Side-chain replacements in a minibinder against an Acidocella CHAP domain-containing protein

The target is a CHAP domain-containing protein from Acidocella.

Target sequence: MAHFDKDKFAEYITAHVSKQRFGEGRCAHYVRMALAAAGMRPVTWPEPARLWGGTLLALGFIPVPAPNYVPQKGDIVVIQPVKAGEAGHIEGYNGKNWVSDFVQDDFWPSHMYAKAKPGFVVYRRAD

Starting binder: MKLSEEFLRRVAEVANEFFEPGARSNFIAVDNLVYEELGVDLSLDQLDQVIKYLKKQGFKIVSQ

Predicted starting complex, target first:
């Protein structure tokens, strides 16, 4: 059974963000690279972030209840898009910040997301 | 509501200052740029107007 190295995940995702301020529209790519660095190598994965729930389940992550949620290092969130049909968003918690293709100041990746508060699911692996 | 050309030019100026030349960007990055640097709270329709304008100016904006 593969081990999820949460410390490595957090270090890698934080150190390897896009050079583009606020990211380059590749959140799922950056999360996947950090997962791989941490020992979590999906066999296949969808292009849009919004569909990554199934990929995370296949890697042994399980959903975490939303009420009274407290982030833990290695948690991954899949957020549905603000505009129907768009890719949505995926981000990982490094112990301090949510990180995607950039280090975020907030759970929501932008003000538009914070206003709309689209649906999301938090995923955690018990390792 | 339709954004003025003056505002759109201002957004492009800020984008030139803070985005890497020729680098890829997306809806989230543009939303953040306008909110953080210009203090403007765009509606979804207005963000679409900004995106269309920036693409016209040569910025690479993807739907992610």
């Amino acid at each position: 059974m593969a081990h999820f190295d949460k410390d490595k995940f957090a270090e890698y995702i934080t150190a390897h963000v896009s050079k583009q301020r606020f990211g380059e529209g590749r959140c799922a790519h950056y999360v996947r690279m950090a997962l791989a660095a941490a020992g979590m190598r999906p066999v296949t994965w969808p292009e849009p972030a919004r569909l990554w729930g199934g990929t995370l389940l296949a890697l042994g992550f399980i959903p975490v209840p939303a009420p009274n949620y407290v982030p833990q290092k290695g948690d991954i969130v899949v957020i549905q898009p603000v505009k129907a049909g768009e890719a949505g968003h995926i981000e990982g918690y490094n112990g301090k910040n949510w990180v995607s293709d950039f280090v975020q100041d907030d759970f929501w990746p932008s003000h538009m997301y914070a206003k709309a508060k689209p649906g999301f699911v938090v995923y955690r692996r018990a390792d | 509501m339709k954004l003025s050309e003056e505002f759109l030019r201002r957004v492009a100026e800020v984008a030139n200052e803070f985005f890497e030349p020729g680098a890829r960007s997306n809806f989230i990055a543009v939303d953040n740029l306008v909110y953080e640097e210009l203090g403007v709270d765009l509606s979804l329709d207005q963000l679409d107007q900004v995106i269309k304008y920036l693409k016209k100016q040569g910025f690479k904006i993807v739907s992610q």

All structures and binding effects described here are predicted by computation, and none has been measured.

1. The starting binder, our first parent sequence, receives Phe19Thr, Ala29Val and Ser43Phe. Phe19 rests against target Gln20, Ala29 against target Phe22, and Ser43 grazes target Met112. The design matches the parent in silico and is set aside. Each new side chain keeps the same partner, and even the large Phe43 only skims the target, so there is apparently little new contact to gain from.

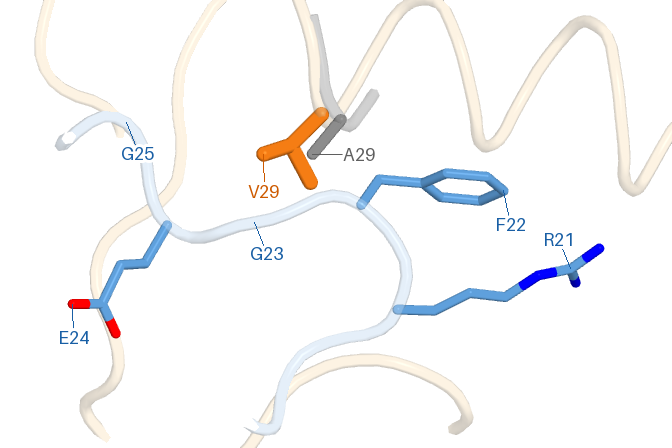
Ala29Val beside target Phe22, with the old side chain in gray, the new one in orange and target residues in blue. Only one of the repeated predictions is pictured each time, with dashes for its possible hydrogen bonds; the description keeps to bonds found in a majority of the models.

2. Arg24Tyr, Leu33Phe and Leu44Tyr come together. Arg24, in a binder loop, hydrogen-bonds to target Gln20 and the backbone of Glu24 and Gly25; Leu33 brushes target Phe22, and Leu44 contacts target Lys83. This design underperforms in silico. Both Phe33 and Tyr44 pack more extensively, and Tyr44 hydrogen-bonds to target Glu86. However, Tyr24 loses the arginine's bonds, and binder Asp48 loses its salt bridge to target Lys83. Together, the losses may outweigh the added packing.

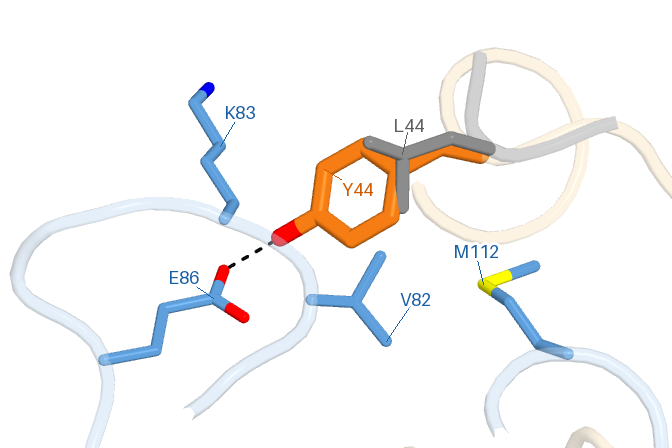
Leu44Tyr with target Val82, Lys83, Glu86 and Met112.

3. Arg24Tyr is now combined with Ala29Trp, next to target Phe22, and Asp31Trp. Asp31, on the binder's second helix, hydrogen-bonds to target Ser110 and the backbone of His111 and Met112. The design underperforms badly in silico, with no reliable placement on the target. Tryptophan cannot accept hydrogen bonds as a carboxylate does, and two bulky rings may crowd the helix face, though no single replacement can be blamed.

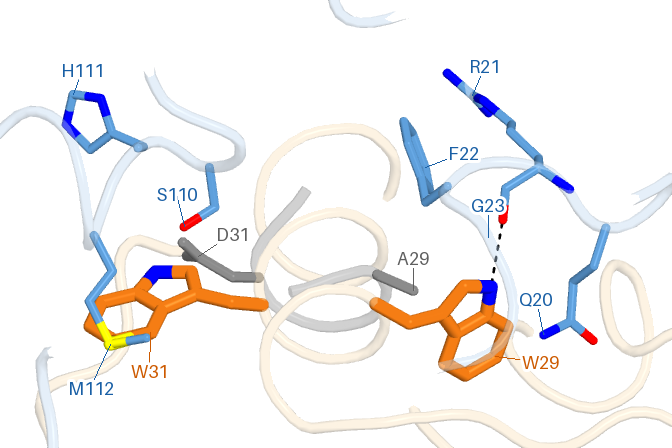
Asp31Trp and Ala29Trp near target Phe22, Ser110, His111 and Met112.

4. Three glycines enter as Ala29Gly, Leu42Gly and Asp48Gly. Ala29 touches target Phe22, the Leu42 backbone bonds to target Lys115, and Asp48 pairs with target Lys83. In silico, the design underperforms by a wide margin, and its binding position is uncertain. Glycine removes side chains and loosens the backbone, so the lost salt bridge and a less stable fold could both contribute.

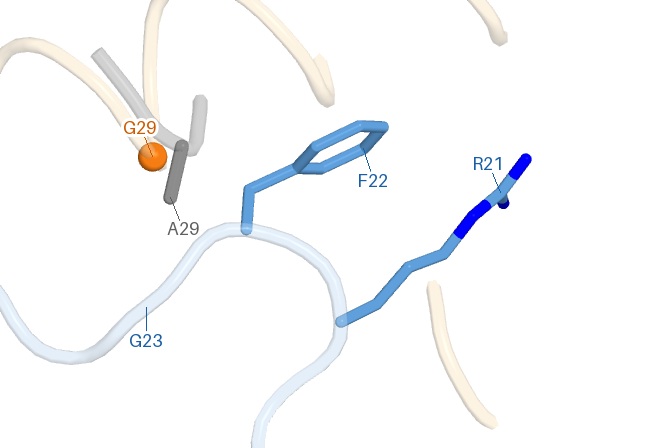
Ala29Gly near target Arg21, Phe22 and Gly23.

5. Glu37Asn alters a second-helix residue that lies against target Arg21 and forms a salt bridge with it. The design underperforms the parent sequence in silico. The shorter, neutral Asn37 makes no lasting target contact, so the likely cost is giving up an interaction without supplying another.

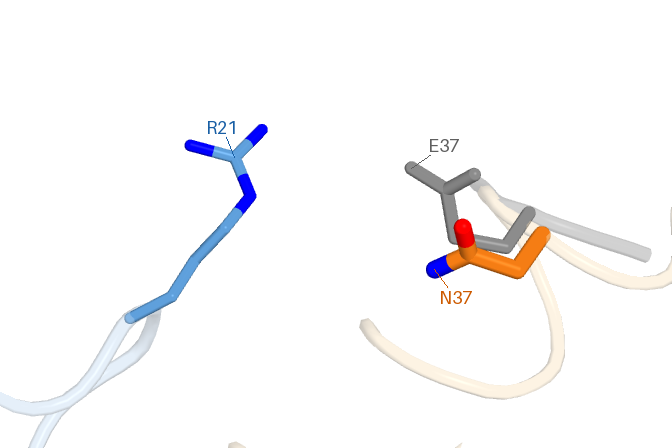
Glu37Asn with target Arg21.

6. Asn32Asp changes a second-helix residue that sits against target Phe22 and Ser110 and hydrogen-bonds to the backbone of Pro109. The design severely underperforms in silico, and no trustworthy complex emerges. Proline's backbone can only accept a hydrogen bond, which the asparagine amide can donate and a charged aspartate cannot. The replacement probably leaves an unsatisfied charge facing a carbonyl.

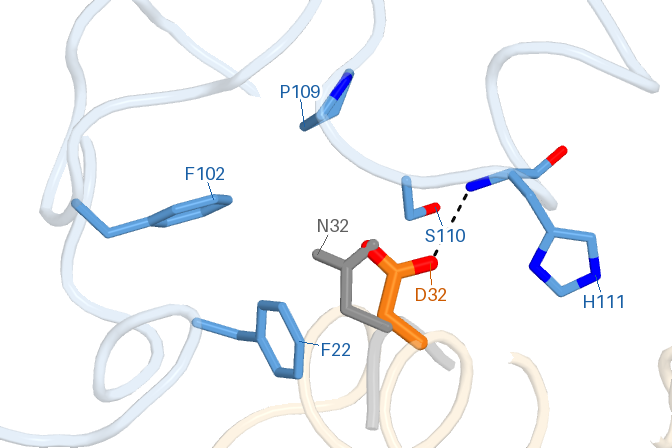
Asn32Asp among target Phe22, Pro109 and Ser110.

7. Asn26Arg lengthens a loop residue that touches target Gly25. In silico, this design underperforms. Arg26 keeps that contact and adds hydrogen bonds to target Tyr113 and the Gly88 backbone, so the contacts do not explain the result. Confining a long, charged side chain here may cost more than those bonds return.

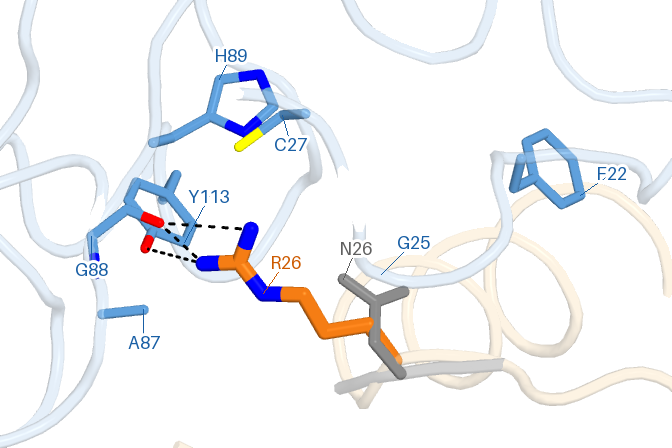
Asn26Arg with target Gly25, Gly88 and Tyr113.

8. Glu20Leu replaces a loop residue that holds target Gln20 through a backbone hydrogen bond. The design outperforms in silico and becomes the parent sequence. Leu20 keeps the bond and settles against target Lys19, plausibly using the lysine's hydrocarbon stem as a nonpolar surface. Binder Ala23 also gains a backbone bond to target Gln20, and Leu44 reaches target Met112.

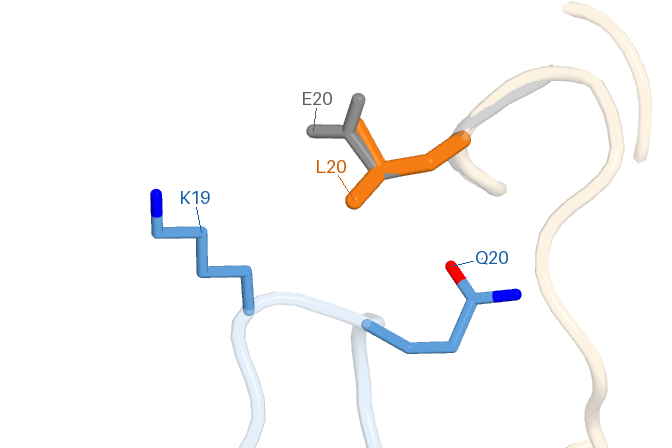
Glu20Leu with target Lys19 and Gln20.

9. Glu36Lys reverses the charge of a second-helix residue that rests on target Phe22, close to the negative target Asp105. This design outperforms the parent in silico and takes its place. Lys36 still lies against the ring and now forms a salt bridge with that aspartate. Turning repulsion into attraction is the likely explanation.

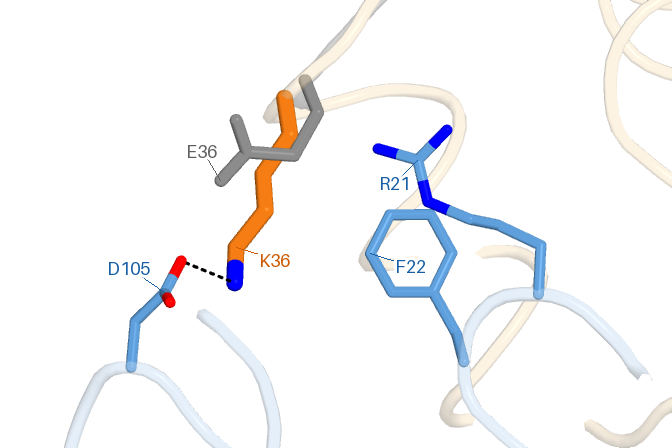
Glu36Lys with target Phe22 and Asp105.

10. Next come Ile28Val, Leu33Gln and Val62Arg. Ile28 nestles among target His89, Phe102, Pro109 and Tyr113; Leu33 now contacts target Phe22, and Val62 skims target Glu24 and Gly25. The combination underperforms in silico. Val28 no longer reaches target His89, and Gln33 largely leaves Phe22. Arg62 bonds to the backbone of target Glu24, but binder Arg24 loses its bond there, and the new charge sits near target Arg26. Thinner packing and repulsion may both matter.

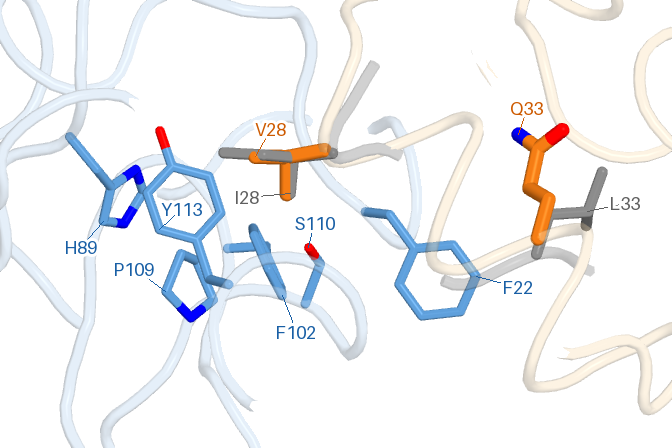
Ile28Val and Leu33Gln with target Phe22, His89, Phe102, Pro109 and Tyr113.

11. Phe18Tyr adds a hydroxyl to a first-helix ring that leans on target Arg21. The design is level with the parent in silico and is not kept. Tyr18 makes the same contact, suggesting that the hydroxyl adds little.

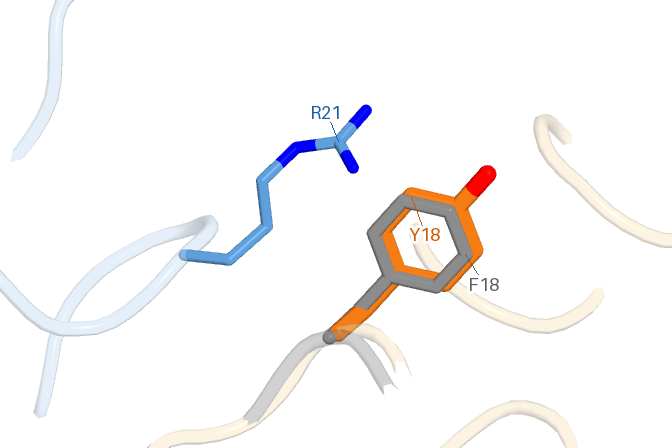
Phe18Tyr with target Arg21.

12. This design carries Leu20Tyr, Ala23Gln and Phe27Gln. Leu20 contacts target Lys19, both Leu20 and Ala23 bond through their backbones to target Gln20, and Phe27 lightly touches target Lys83 and Glu86. Performance in silico is essentially unchanged, so the parent stays. Tyr20 preserves the leucine's contacts, Gln23 adds packing against target Gln20, and Gln27 hydrogen-bonds to target Glu86. Binder Leu44 slips off target Lys83, perhaps offsetting those additions.

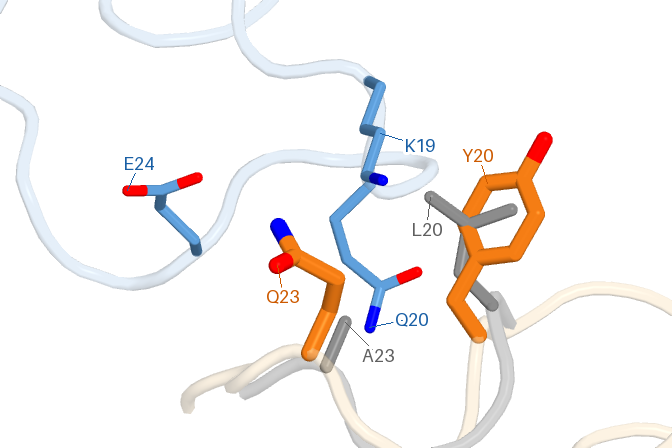
Ala23Gln and Leu20Tyr with target Lys19, Gln20 and Glu24.

13. Phe18Tyr returns alongside Glu37Ile and Ser63Ile. Phe18 and Glu37 both engage target Arg21, while Ser63, near the binder's C-terminus, has no regular partner. The design outperforms in silico, and all three replacements pass into the parent sequence. Tyr18 stays on target Arg21, Ile37 trades the salt bridge for contact with target Phe22, and Ile63 meets target Glu86. Since Phe18Tyr alone is neutral, one or both isoleucines probably supply the gain. Unlike asparagine, isoleucine at position 37 finds a substitute partner.

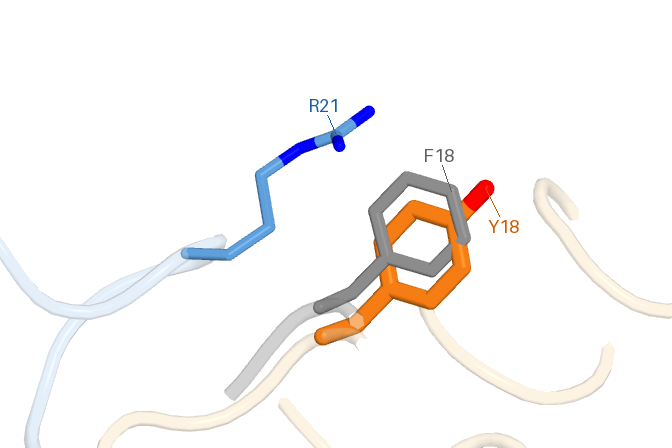
Phe18Tyr beside target Arg21.

14. Leu20Met revisits the residue that contacts target Lys19 and bonds to target Gln20. The design ties with the parent in silico and is dropped. Met20 retains both interactions, consistent with a site that accepts several large, uncharged side chains.

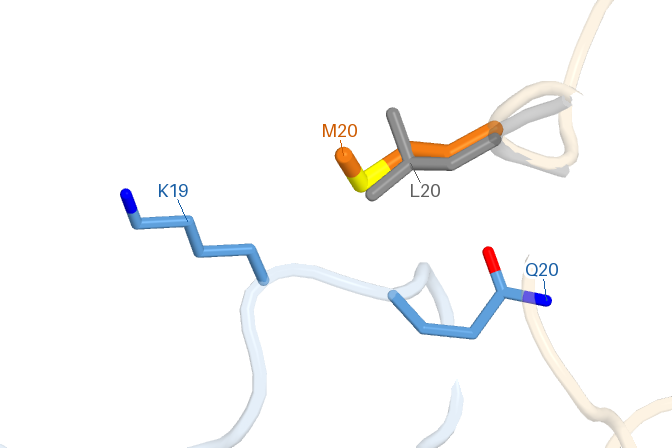
Leu20Met with target Lys19 and Gln20.

15. Asn26Ala, Ala29Leu and Leu44Ala are made together. Asn26 touches target Gly25, Ala29 touches target Phe22, and Leu44, on the third helix, now covers target Val82, Lys83 and Met112. In silico, the design underperforms heavily. Both new alanines hardly reach the target. Leu29 adds contact with target Gln20, but binder Phe19 leaves that residue and binder Arg24 releases target Glu24. Lost packing and a displaced loop are plausible, inseparable causes.

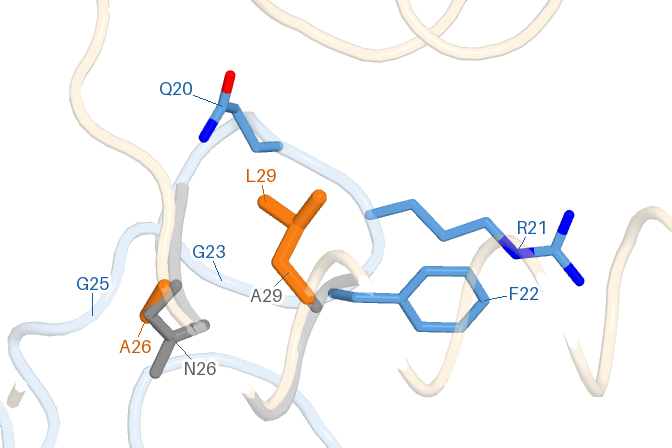
Ala29Leu and Asn26Ala near target Gln20, Phe22 and Gly25.

16. The replacements here are Arg24Trp, Asp41Leu and Gln64Tyr. Arg24 grips the target loop from Gln20 to Arg26, Asp41 hydrogen-bonds to target His111 and pairs with Lys115, and Gln64 touches target Ala87. The design underperforms in silico. Trp24 keeps only the backbone bond to target Gln20, while Tyr64 stays on target Ala87. Leu41 merely rests against target His111, and neither it nor binder Leu42 now holds target Lys115. Losing these polar links is a likely contributor.

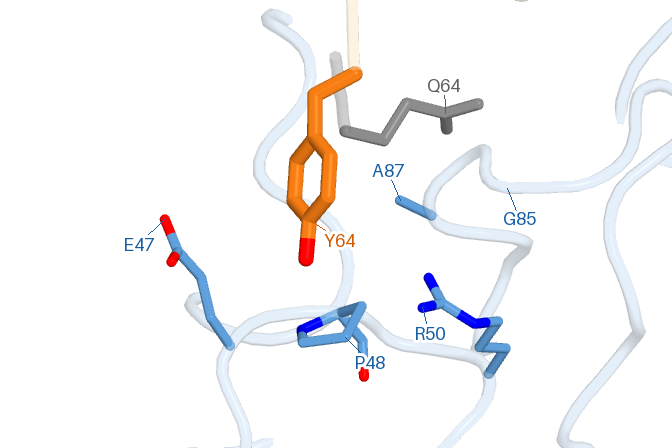
Gln64Tyr near target Pro48, Gly85 and Ala87, with the old binder superimposed on the new pose.

17. Arg24Trp is paired with Phe19Leu and Ala29Gly, altering the arginine's loop bonds and the contacts with target Gln20 and Phe22. The design performs comparably in silico, and the parent remains. Trp24 again keeps only its backbone bond, and Leu19 and Gly29 make faint contact. Binder Leu20 and Leu33 move onto target Gln20 and Phe22, respectively, perhaps compensating. Arg24 thus seems replaceable, which shifts suspicion in design 16 toward Asp41Leu. Likewise, Ala29Gly alone is unlikely to explain design 4.

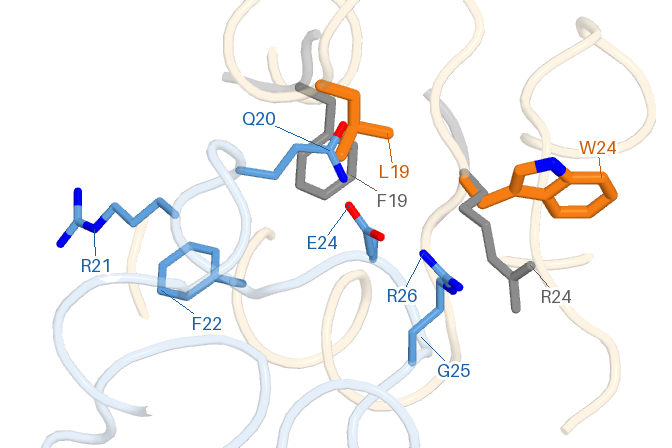
Arg24Trp and Phe19Leu with target Gln20, Glu24, Gly25 and Arg26.

18. Lys52Ala shortens a third-helix residue with no persistent target contact. The design is on a par with the parent in silico and is not adopted. Ala52 also stays clear of the target, which presumably explains the indifference.

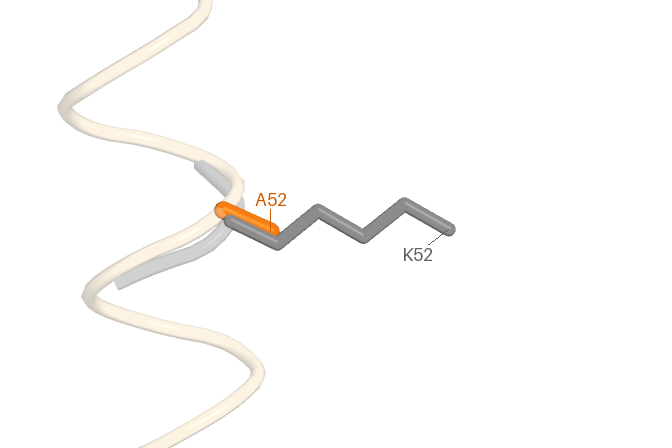
Lys52Ala, with no target residue close enough to be drawn.

The best overall is design 13, carrying Phe18Tyr, Glu20Leu, Glu36Lys, Glu37Ile and Ser63Ile. It far outperforms the starting binder in silico, and its interface is predicted with confidence.

Final binder: MKLSEEFLRRVAEVANEYFLPGARSNFIAVDNLVYKILGVDLSLDQLDQVIKYLKKQGFKIVIQ

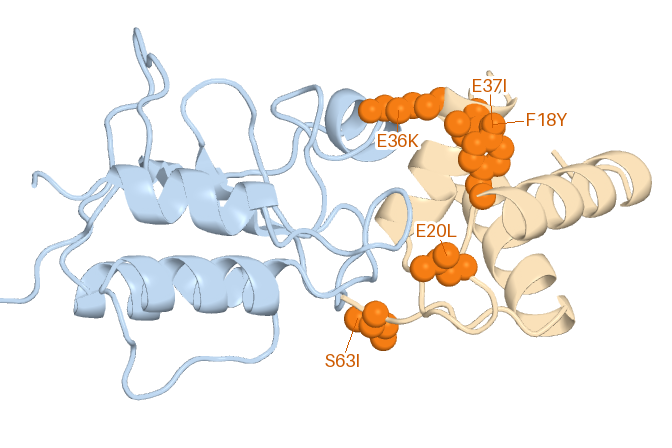
The final complex, with the target in pale blue, the binder in pale orange and side chains that differ from the start as orange spheres.

The predictions favor a binder whose second helix combines snug packing with exact polar pairing. At binder position 32, they favor an amide donating to the target Pro109 backbone. Less directly, they support Asp31 against target Ser110 through Met112, and Ile28 filling the aromatic-lined site around target Phe102 and Tyr113. Around target Phe22, they favor a small residue at binder position 29, a nonpolar one at 37, and a lysine at 36 that also reaches target Asp105.

Toward the edges, the modelled preference is for a large, uncharged side chain at binder position 20 and an aromatic ring at 18. Evidence from combined replacements also supports keeping binder Leu44 and Ile63, along with Asp41 and Asp48 opposite target Lys115 and Lys83. The predictions argue against acids at binder positions 32 and 36, arginine at 26, and asparagine at 37, and they counsel caution with bulky residues at 29 and 31.